# Walking Through Substitutions in a Two-Helix Minibinder Against a PC4-Domain Protein

The target is the transcriptional coactivator p15 (PC4) C-terminal domain-containing protein from *Leptospirillum* sp. Group III. The binder is a 67-residue minibinder.

Target sequence: MNDLQQKASELRSTLPKTGGGTAPVDQGIRLATFQRPEGELRLTWNTYEGRPYIRFQLWSKGEDGSFWPVKGQGFTIKIKELPDLAEGVSRALDMALKETASNPPTPRSSFEGTDLF

Starting binder sequence: SDEIFSALDEFTRVLMLVSILMTFAGPVMGPASSEEISEEERQRYLEIFREAKRENDELIKRFREIA

In silico complex, binder last:
């Protein structure tokens, strides 16, 4: 988790020692959360000037367990772009099907994944 | 509208499933990579992917109607 390479020098006085100040509030409605090693990728529903959109934004977990958005690691999807996004997912599923049909599976067999039936 | 939220709810389930399966079936070659994945398990994963694809393909149509 805490790599020594990024070590305590990042935790010096340049970081808030009182727990990072007030953690920001995610203004969007949470639709999904994807787990990442040091935080989470959030998919939220948002509104701007009466127009809805969804947002993918990476949030990192601070020392006190609070979450902070990672600048530059987020993007929005307009509602009119959802068909194109879903088409992209469809093509990814096609590739996954081809991989699974033609290659030996390589799943992990001993943890909470879907390796049990 | 209620239709967009319903479609997004289904889409998030597809995304969550794809995320889990892509991690499981693709890049994770950890210490358990030496196992004998049975043909039965492979067919199970294929069925899951096919179902996700069917649901997602239907979502494309629904999103086009909403967009």
């Amino acid at each position: 988790m805490n790599d020594l390479q990024q070590k305590a020098s990042e935790l010096r006085s340049t970081l808030p020692k009182t727990g990072g100040g007030t953690a920001p509030v995610d203004q969007g409605i949470r639709l999904a959360t994807f787990q990442r090693p040091e935080g989470e990728l959030r998919l939220t529903w948002n509104t701007y000037e009466g127009r809805p959109y969804i947002r993918f934004q990476l949030w990192s977990k601070g020392e006190d367990g609070s979450f902070w958005p990672v600048k530059g690691q987020g993007f929005t999807i307009k509602i009119k772009e959802l068909p194109d996004l879903a088409e992209g997912v469809s093509r990814a599923l096609d590739m996954a099907l081809k991989e699974t049909a033609s290659n030996p599976p390589t799943p992990r067999s001993s943890f909470e994944g879907t390796d049990l039936f | 509208s209620d239709e967009i939220f319903s479609a997004l709810d289904e889409f998030t389930r597809v995304l969550m499933l794809v995320s889990i399966l892509m991690t499981f079936a693709g890049p994770v070659m950890g210490p358990a990579s030496s196992e004998e994945i049975s043909e039965e398990e492979r067919q199970r994963y294929l069925e899951i992917f096919r179902e996700a694809k069917r649901e997602n393909d239907e979502l494309i149509k629904r999103f086009r109607e909403i967009a």

Every structure and every outcome below came from a prediction model; nobody measured binding.

The target's site combined a helical surface, running from Ile79 to Ala101, with strand residues such as Leu31, Phe34 and Trp45. Much of it was nonpolar, but Ser90, Asp94 and Glu87 offered polar or charged partners.

The binder met this site with two helices. On helix 1, Ile4, Phe5 and Leu8 packed against target Trp45, Phe11 sat on Leu85, Ala86 and Val89, and Leu15 and Met16 covered Phe34. On helix 2, Leu46, Phe49 and Phe63 supplied nonpolar packing. Lys53 and Arg64 formed salt bridges with target Asp94 and Glu87, and the side chain of Asn56 hydrogen-bonded to the backbone of Ala86.

## Thr12→Ile, Ser19→Asp, Glu55→Val

This variant came out far ahead of the starting design in the prediction, so it became the parent sequence. Thr12, on helix 1, had packed on target Leu31 and Ala32; Ile12 kept both and added Leu43. Asp19 still touched Phe34 and gained a salt bridge with Arg36. Residue 55 had no steady contact before or after. A larger nonpolar side chain at 12 and a new charge pair at 19 may both have helped, but the three substitutions were not separated.

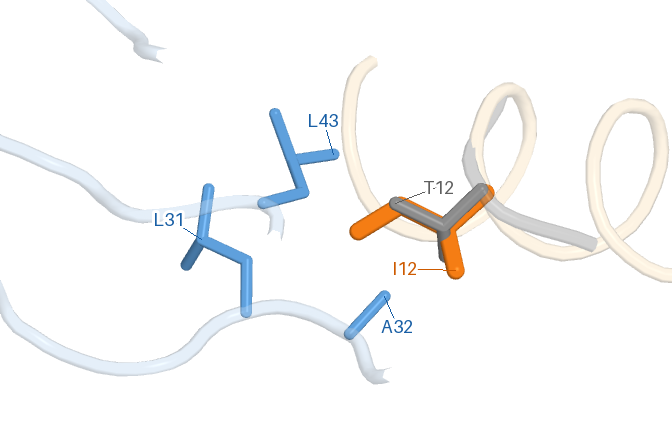
Close-up of Thr12→Ile beside target residues Leu31, Ala32 and Leu43, with the old side chain in gray, the new one in orange and the target in blue. Here and below, any dashes link polar atoms that lie close in one sampled model; a bond that most other predictions lack is treated as absent in the text.

## Phe5→Lys, Leu15→Gln

Predicted affinity decreased sharply, and the parent sequence stayed in place. Phe5 had packed on target Trp45, and Leu15 on Phe34 and Val89. The model settled on no reliable placement for the variant, so its new contacts cannot be read. A likely reason is that a charged and a polar side chain replaced two nonpolar ones facing nonpolar residues.

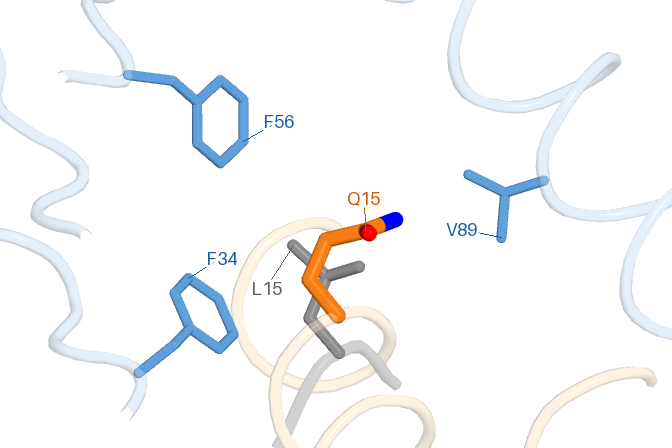
Close-up of Leu15→Gln near target residues Phe34, Phe56 and Val89.

## Arg42→Phe, Phe49→Leu

By the score, this variant was about level with the parent sequence, which was kept. Arg42, near the start of helix 2, had hydrogen-bonded through its side chain to the backbone of target Thr100. Phe42 gave that up and packed on Thr100, Pro104 and Pro105 instead. Leu49 kept Leu97 but lost Leu93 and Ala96. The whole pose shifted too, so gains and losses may simply have offset each other.

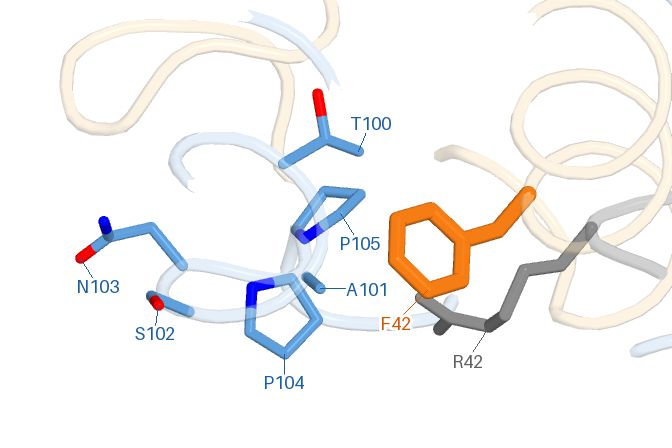
Close-up of Arg42→Phe with target residues Thr100 to Pro105.

## Phe5→Ile, Arg42→Tyr, Ile60→Pro

The variant was predicted to bind worse than the parent sequence and was not carried forward. Ile5 lost the steady contact with target Trp45. Tyr42 kept the hydrogen bond to the backbone of Thr100 and added packing on Pro104 and Pro105, while Pro60 still touched Ala86 and Glu87. Proline usually disrupts a helix, which may have cost something at position 60, but the loss at Trp45 is an equally plausible source.

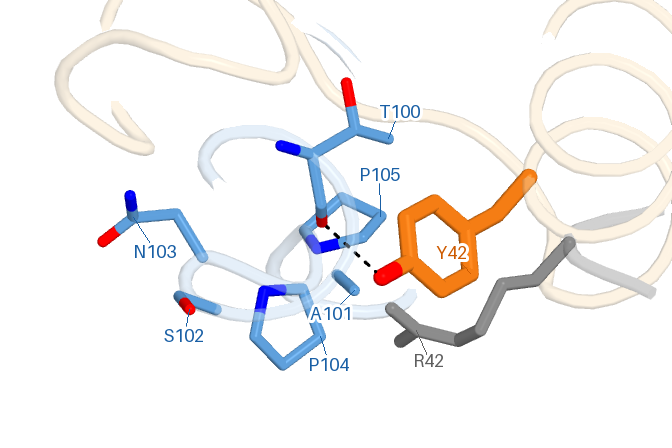
Close-up of Arg42→Tyr with target residues Thr100 to Pro105.

## Asp19→Lys, Ile60→Met

This pair came out far behind in the prediction, leaving the parent sequence unchanged. Asp19 had paired with target Arg36, and Ile60 had packed on Ala86 and Glu87. No dependable pose emerged for the variant. Lys19 would place a positive charge near the positive Arg36, a probable contributor, though Met60 changed at the same time.

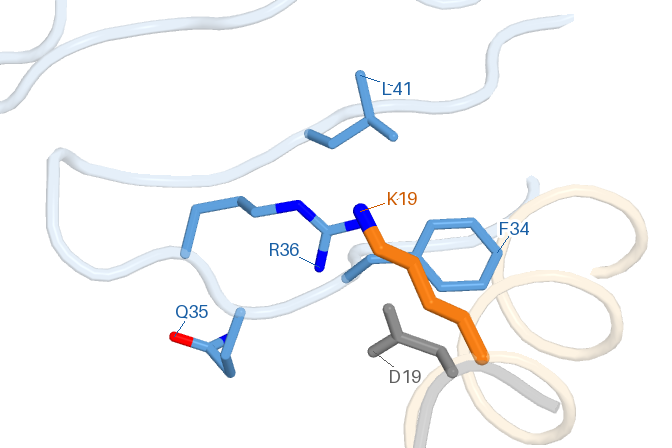
Close-up of Asp19→Lys, laid onto the parent's pose, with target residues Phe34, Gln35, Arg36 and Leu41.

## Gly30→Met, Arg50→Val, Ala67→Trp

The variant was far inferior by the score, and the parent sequence was retained. Met30, in the loop between the helices, made no steady contact, as Gly30 had not. Val50 packed on target Leu97, which Arg50 had only grazed. At the end of the chain, Trp67 exchanged Lys80 and Pro83 for Ile79 and Leu82. Leu8 lost Leu82, and Leu46 lost Ala101. The bulk of Trp67 may have disturbed the surrounding packing.

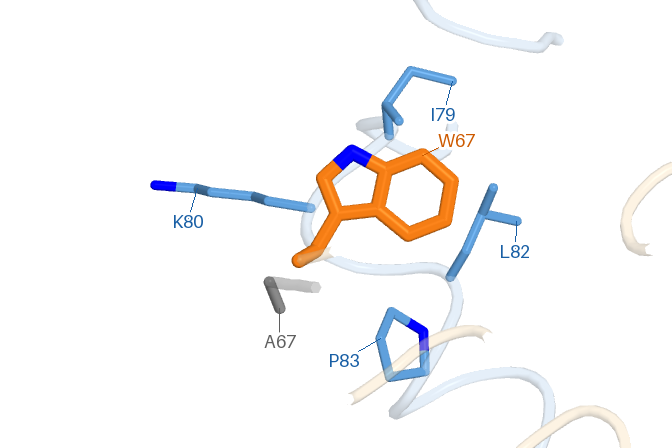
Close-up of Ala67→Trp with target residues Ile79, Lys80, Leu82 and Pro83.

## Leu8→Ala, Asn56→Gln

Predicted affinity fell by a large margin, so the parent sequence remained. Leu8 had packed on target Trp45 and Leu82. Asn56 had hydrogen-bonded to the backbone of Ala86 and touched Val89 and Leu93. With no trustworthy pose for the variant, neither loss can be ranked. Ala8 offers much less nonpolar surface than leucine, which is one likely factor.

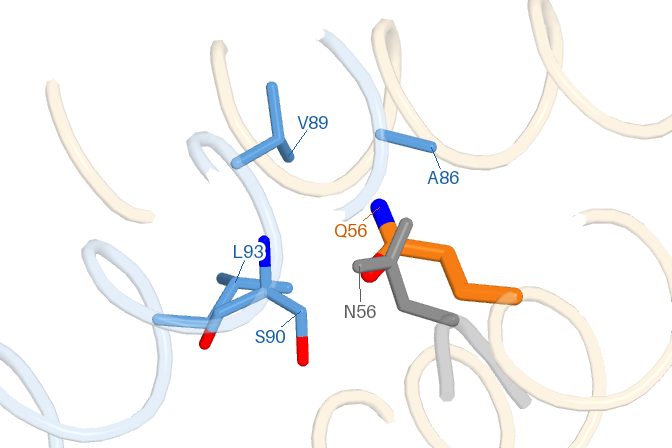
Close-up of Asn56→Gln with target residues Ala86, Val89, Ser90 and Leu93.

## Phe5→Tyr, Leu46→Ala, Arg50→Trp

This variant was predicted to bind worse, and the parent sequence carried on. Tyr5 still packed on target Trp45, and Trp50 gained firm packing on Leu97. Ala46, however, only grazed Leu97 and Thr100, where Leu46 had packed on Thr100 and Ala101. The smaller side chain at 46 is the clearest visible loss, although the variant does not isolate it.

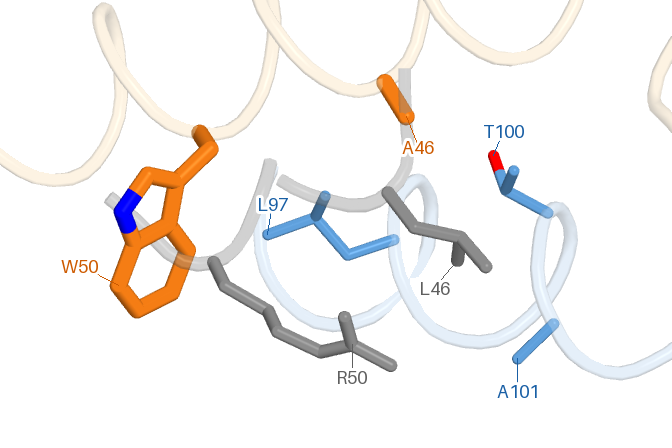
Close-up of Leu46→Ala and Arg50→Trp with target residues Leu97, Thr100 and Ala101.

## Asp19→Glu, Phe63→Gln

The pair came out far behind in the prediction and was set aside. Asp19 had held its salt bridge with target Arg36, and Phe63, late in helix 2, had packed on Leu82, Pro83 and Ala86. The variant's pose was too uncertain to interpret. Glu19 preserves the negative charge, so the polar Gln63 in a nonpolar patch is the more obvious suspect.

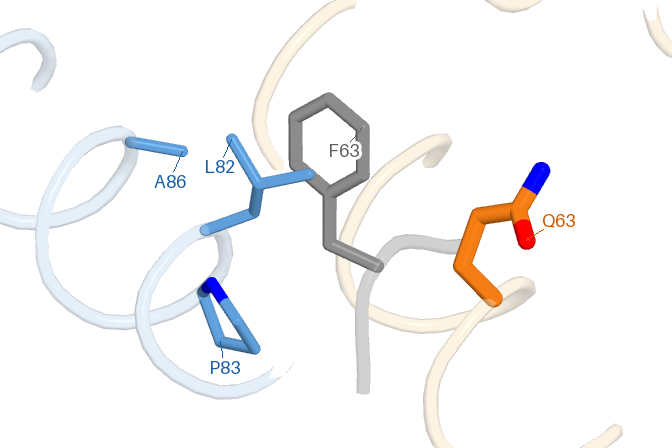
Close-up of Phe63→Gln, laid onto the parent's pose, with target residues Leu82, Pro83 and Ala86.

## Gly30→Tyr, Lys53→Asn

By the score, this variant was far inferior to the parent sequence, which stayed. Tyr30 gained a hydrogen bond to target Glu99 and packed on it and Asn103. Asn53 kept the hydrogen bond to Ser90 and the contact with Leu93 but lost Asp94 entirely, including the salt bridge. Asparagine carries no charge to pair with Asp94, a plausible part of the cost that the new loop contacts did not offset.

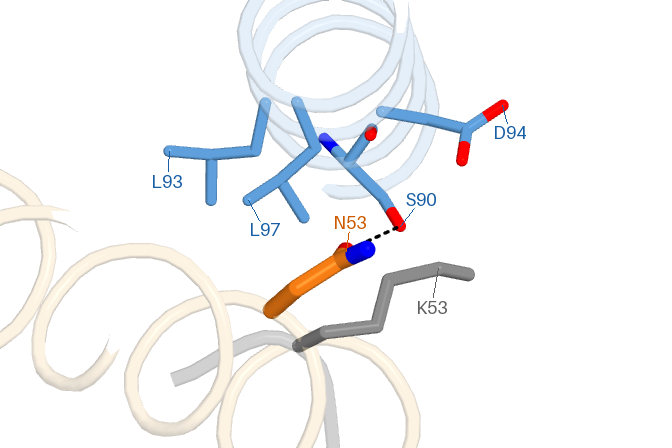
Close-up of Lys53→Asn with target residues Ser90, Leu93, Asp94 and Leu97.

## Val18→Trp, Phe49→Leu

This variant was predicted to bind better than the parent sequence and replaced it. On helix 1, Val18 had touched only target Leu93; Trp18 packed on Ala92, Leu93 and Ala96. Leu49 kept Ala96 and Leu97 but gave up Leu93. The pose shifted, and Leu15 traded Val89 for Phe56. The broad nonpolar surface of Trp18 probably helped, perhaps with the smaller Leu49 making room, but the two were not tested apart.

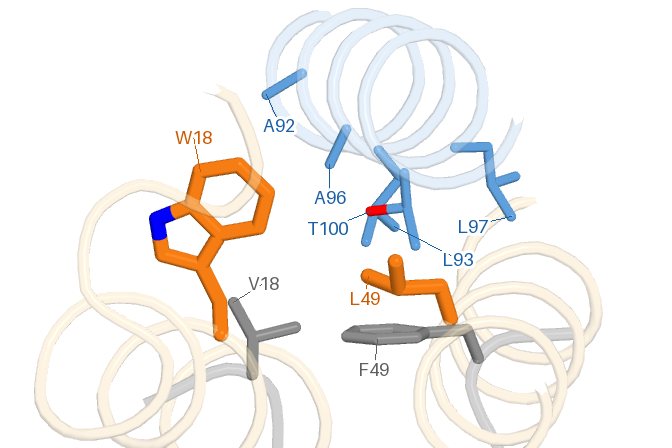
Close-up of Val18→Trp and Phe49→Leu with target residues Ala92, Leu93, Ala96, Leu97 and Thr100.

## Ala25→Phe, Ile60→Val

Predicted affinity was essentially unchanged, and the new parent sequence was kept. Phe25 made no steady target contact, just like Ala25. Val60 still packed on target Ala86 and Glu87, consistent with one nonpolar side chain standing in for another. Nearby, the hydrogen bond to Ser90 passed from Lys53 to Asn56.

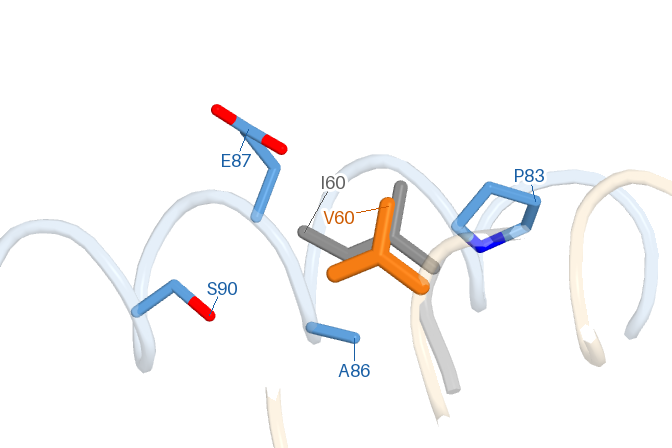
Close-up of Ile60→Val with target residues Pro83, Ala86, Glu87 and Ser90.

## Pro31→Arg, Ile37→Val, Arg44→Gln

The variant came out level with the parent sequence, which was not replaced. Positions 31 and 44 had no steady target contact before or after, and Ile37 had only grazed Pro105, Thr106 and Arg108 before Val37 lost even that. Such peripheral positions had little contact to lose.

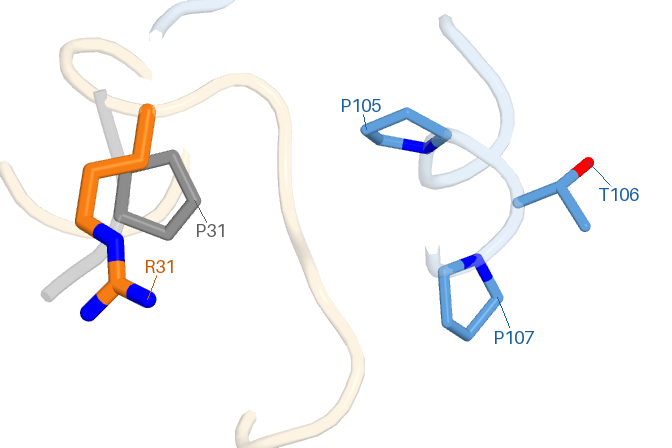
Close-up of Pro31→Arg with target residues Pro105, Thr106 and Pro107.

## Phe11→Thr, Arg44→Lys, Ile60→Leu

This variant was predicted to bind far worse, so the parent sequence held. Phe11 had packed on target Leu85, Ala86 and Val89; Arg44 had no steady contact; Ile60 had touched Ala86 and Glu87. The model gave no firm pose. Thr11 is smaller and more polar than phenylalanine, which makes it the likeliest source of trouble.

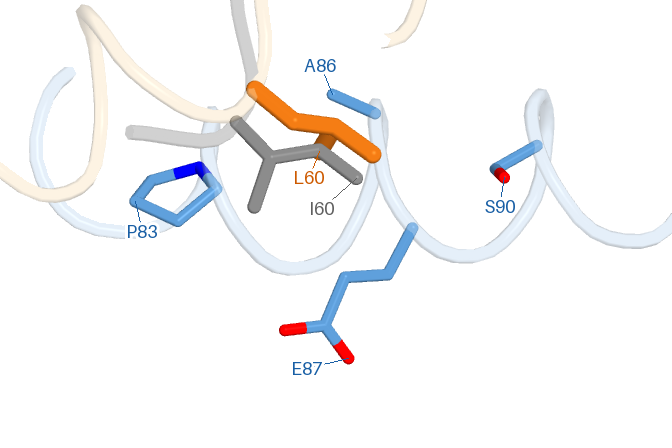
Close-up of Ile60→Leu, laid onto the parent's pose, with target residues Pro83, Ala86, Glu87 and Ser90.

## Leu8→Asn, Glu35→Lys, Phe63→Tyr

By a wide margin, the variant was inferior by the score, and it was dropped. Leu8 had packed on target Trp45 and Leu82, and Phe63 on Leu82, Pro83 and Ala86, while Glu35 had no steady contact. Again the pose was unreliable. Asn8 put a polar group where a nonpolar one had been, a reasonable partial explanation.

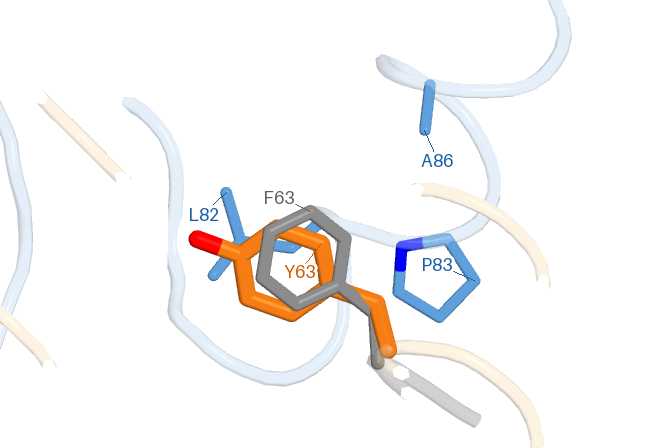
Close-up of Phe63→Tyr, laid onto the parent's pose, with target residues Leu82, Pro83 and Ala86.

## Asp19→Glu, Met29→Ile, Ala67→Tyr

Predicted affinity decreased greatly, and the parent sequence was retained. Glu19 kept both the packing on target Phe34 and the salt bridge with Arg36. Ile29 made only glancing contacts, as Met29 had. Tyr67 stayed on Lys80 but lost Pro83. These modest changes do not account for so large a drop.

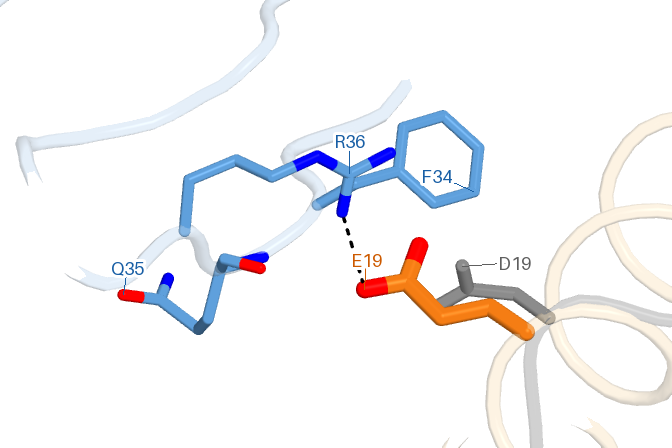
Close-up of Asp19→Glu with target residues Phe34, Gln35 and Arg36.

## Leu46→Gln, Phe63→Arg, Arg64→His

The variant came out far behind in the prediction, and the parent sequence stood. Leu46 had packed on target Thr100 and Ala101, Phe63 on Leu82, Pro83 and Ala86, and Arg64 had formed a salt bridge with Glu87. No settled pose was available for comparison. Arg63 would bring charge into a nonpolar patch, a likely but unisolated cause.

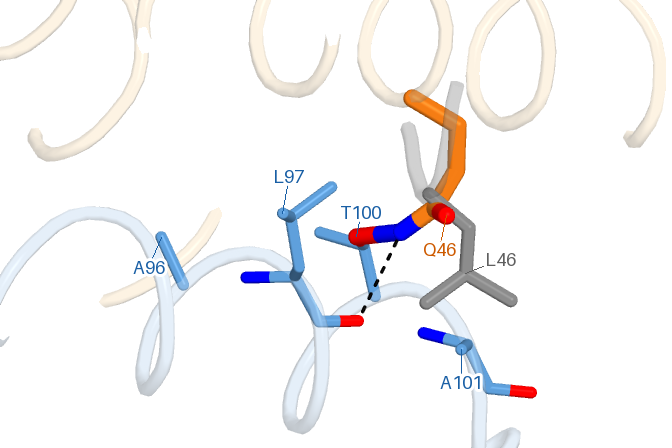
Close-up of Leu46→Gln with target residues Ala96, Leu97, Thr100 and Ala101.

## The best design overall

The overall best was the variant that added Val18→Trp and Phe49→Leu to Thr12→Ile, Ser19→Asp and Glu55→Val. It was predicted to bind far better than the starting design.

Final binder sequence: SDEIFSALDEFIRVLMLWDILMTFAGPVMGPASSEEISEEERQRYLEILREAKRVNDELIKRFREIA

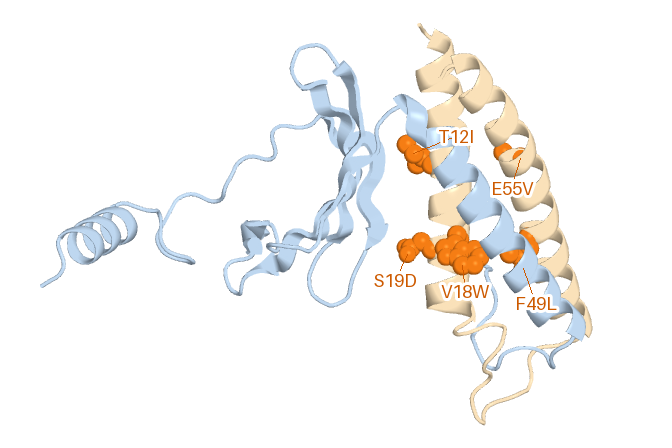
The whole final complex, with the target in pale blue, the binder in pale orange and the side chains that differ from the start as orange spheres.

## What this target wants from a binder

The predictions favor a nonpolar face on helix 1. Phe5 and Leu8 cover target Trp45, Phe11 covers Leu85, Ala86 and Val89, and Leu15 reaches Phe34. Every variant that changed one of these fell behind, though always with other substitutions present. Ile12 and Trp18 both arrived in variants that moved ahead, which supports larger nonpolar side chains there without proving each one's share.

On helix 2, the predictions favor keeping Leu46 and Phe63: smaller or polar replacements at 46, and Gln, Tyr or Arg at 63, all appeared in losing variants. Position 49 accepts leucine, and position 60 appears to tolerate valine.

Charge should match the target's. Lys53 suits Asp94, Arg64 suits Glu87, and Asp19 suits Arg36. Lysine at 19 looks unwise; glutamate twice accompanied large losses, even with the salt bridge kept, for reasons that remain unclear. Asn56 is best left alone until a substitution there is tested by itself.

Finally, the predictions advise caution with bulk at Gly30 and Ala67, since larger residues there appeared only in variants that fell far behind. Positions 25, 31, 37 and 44 touch the target little and seem freer to vary.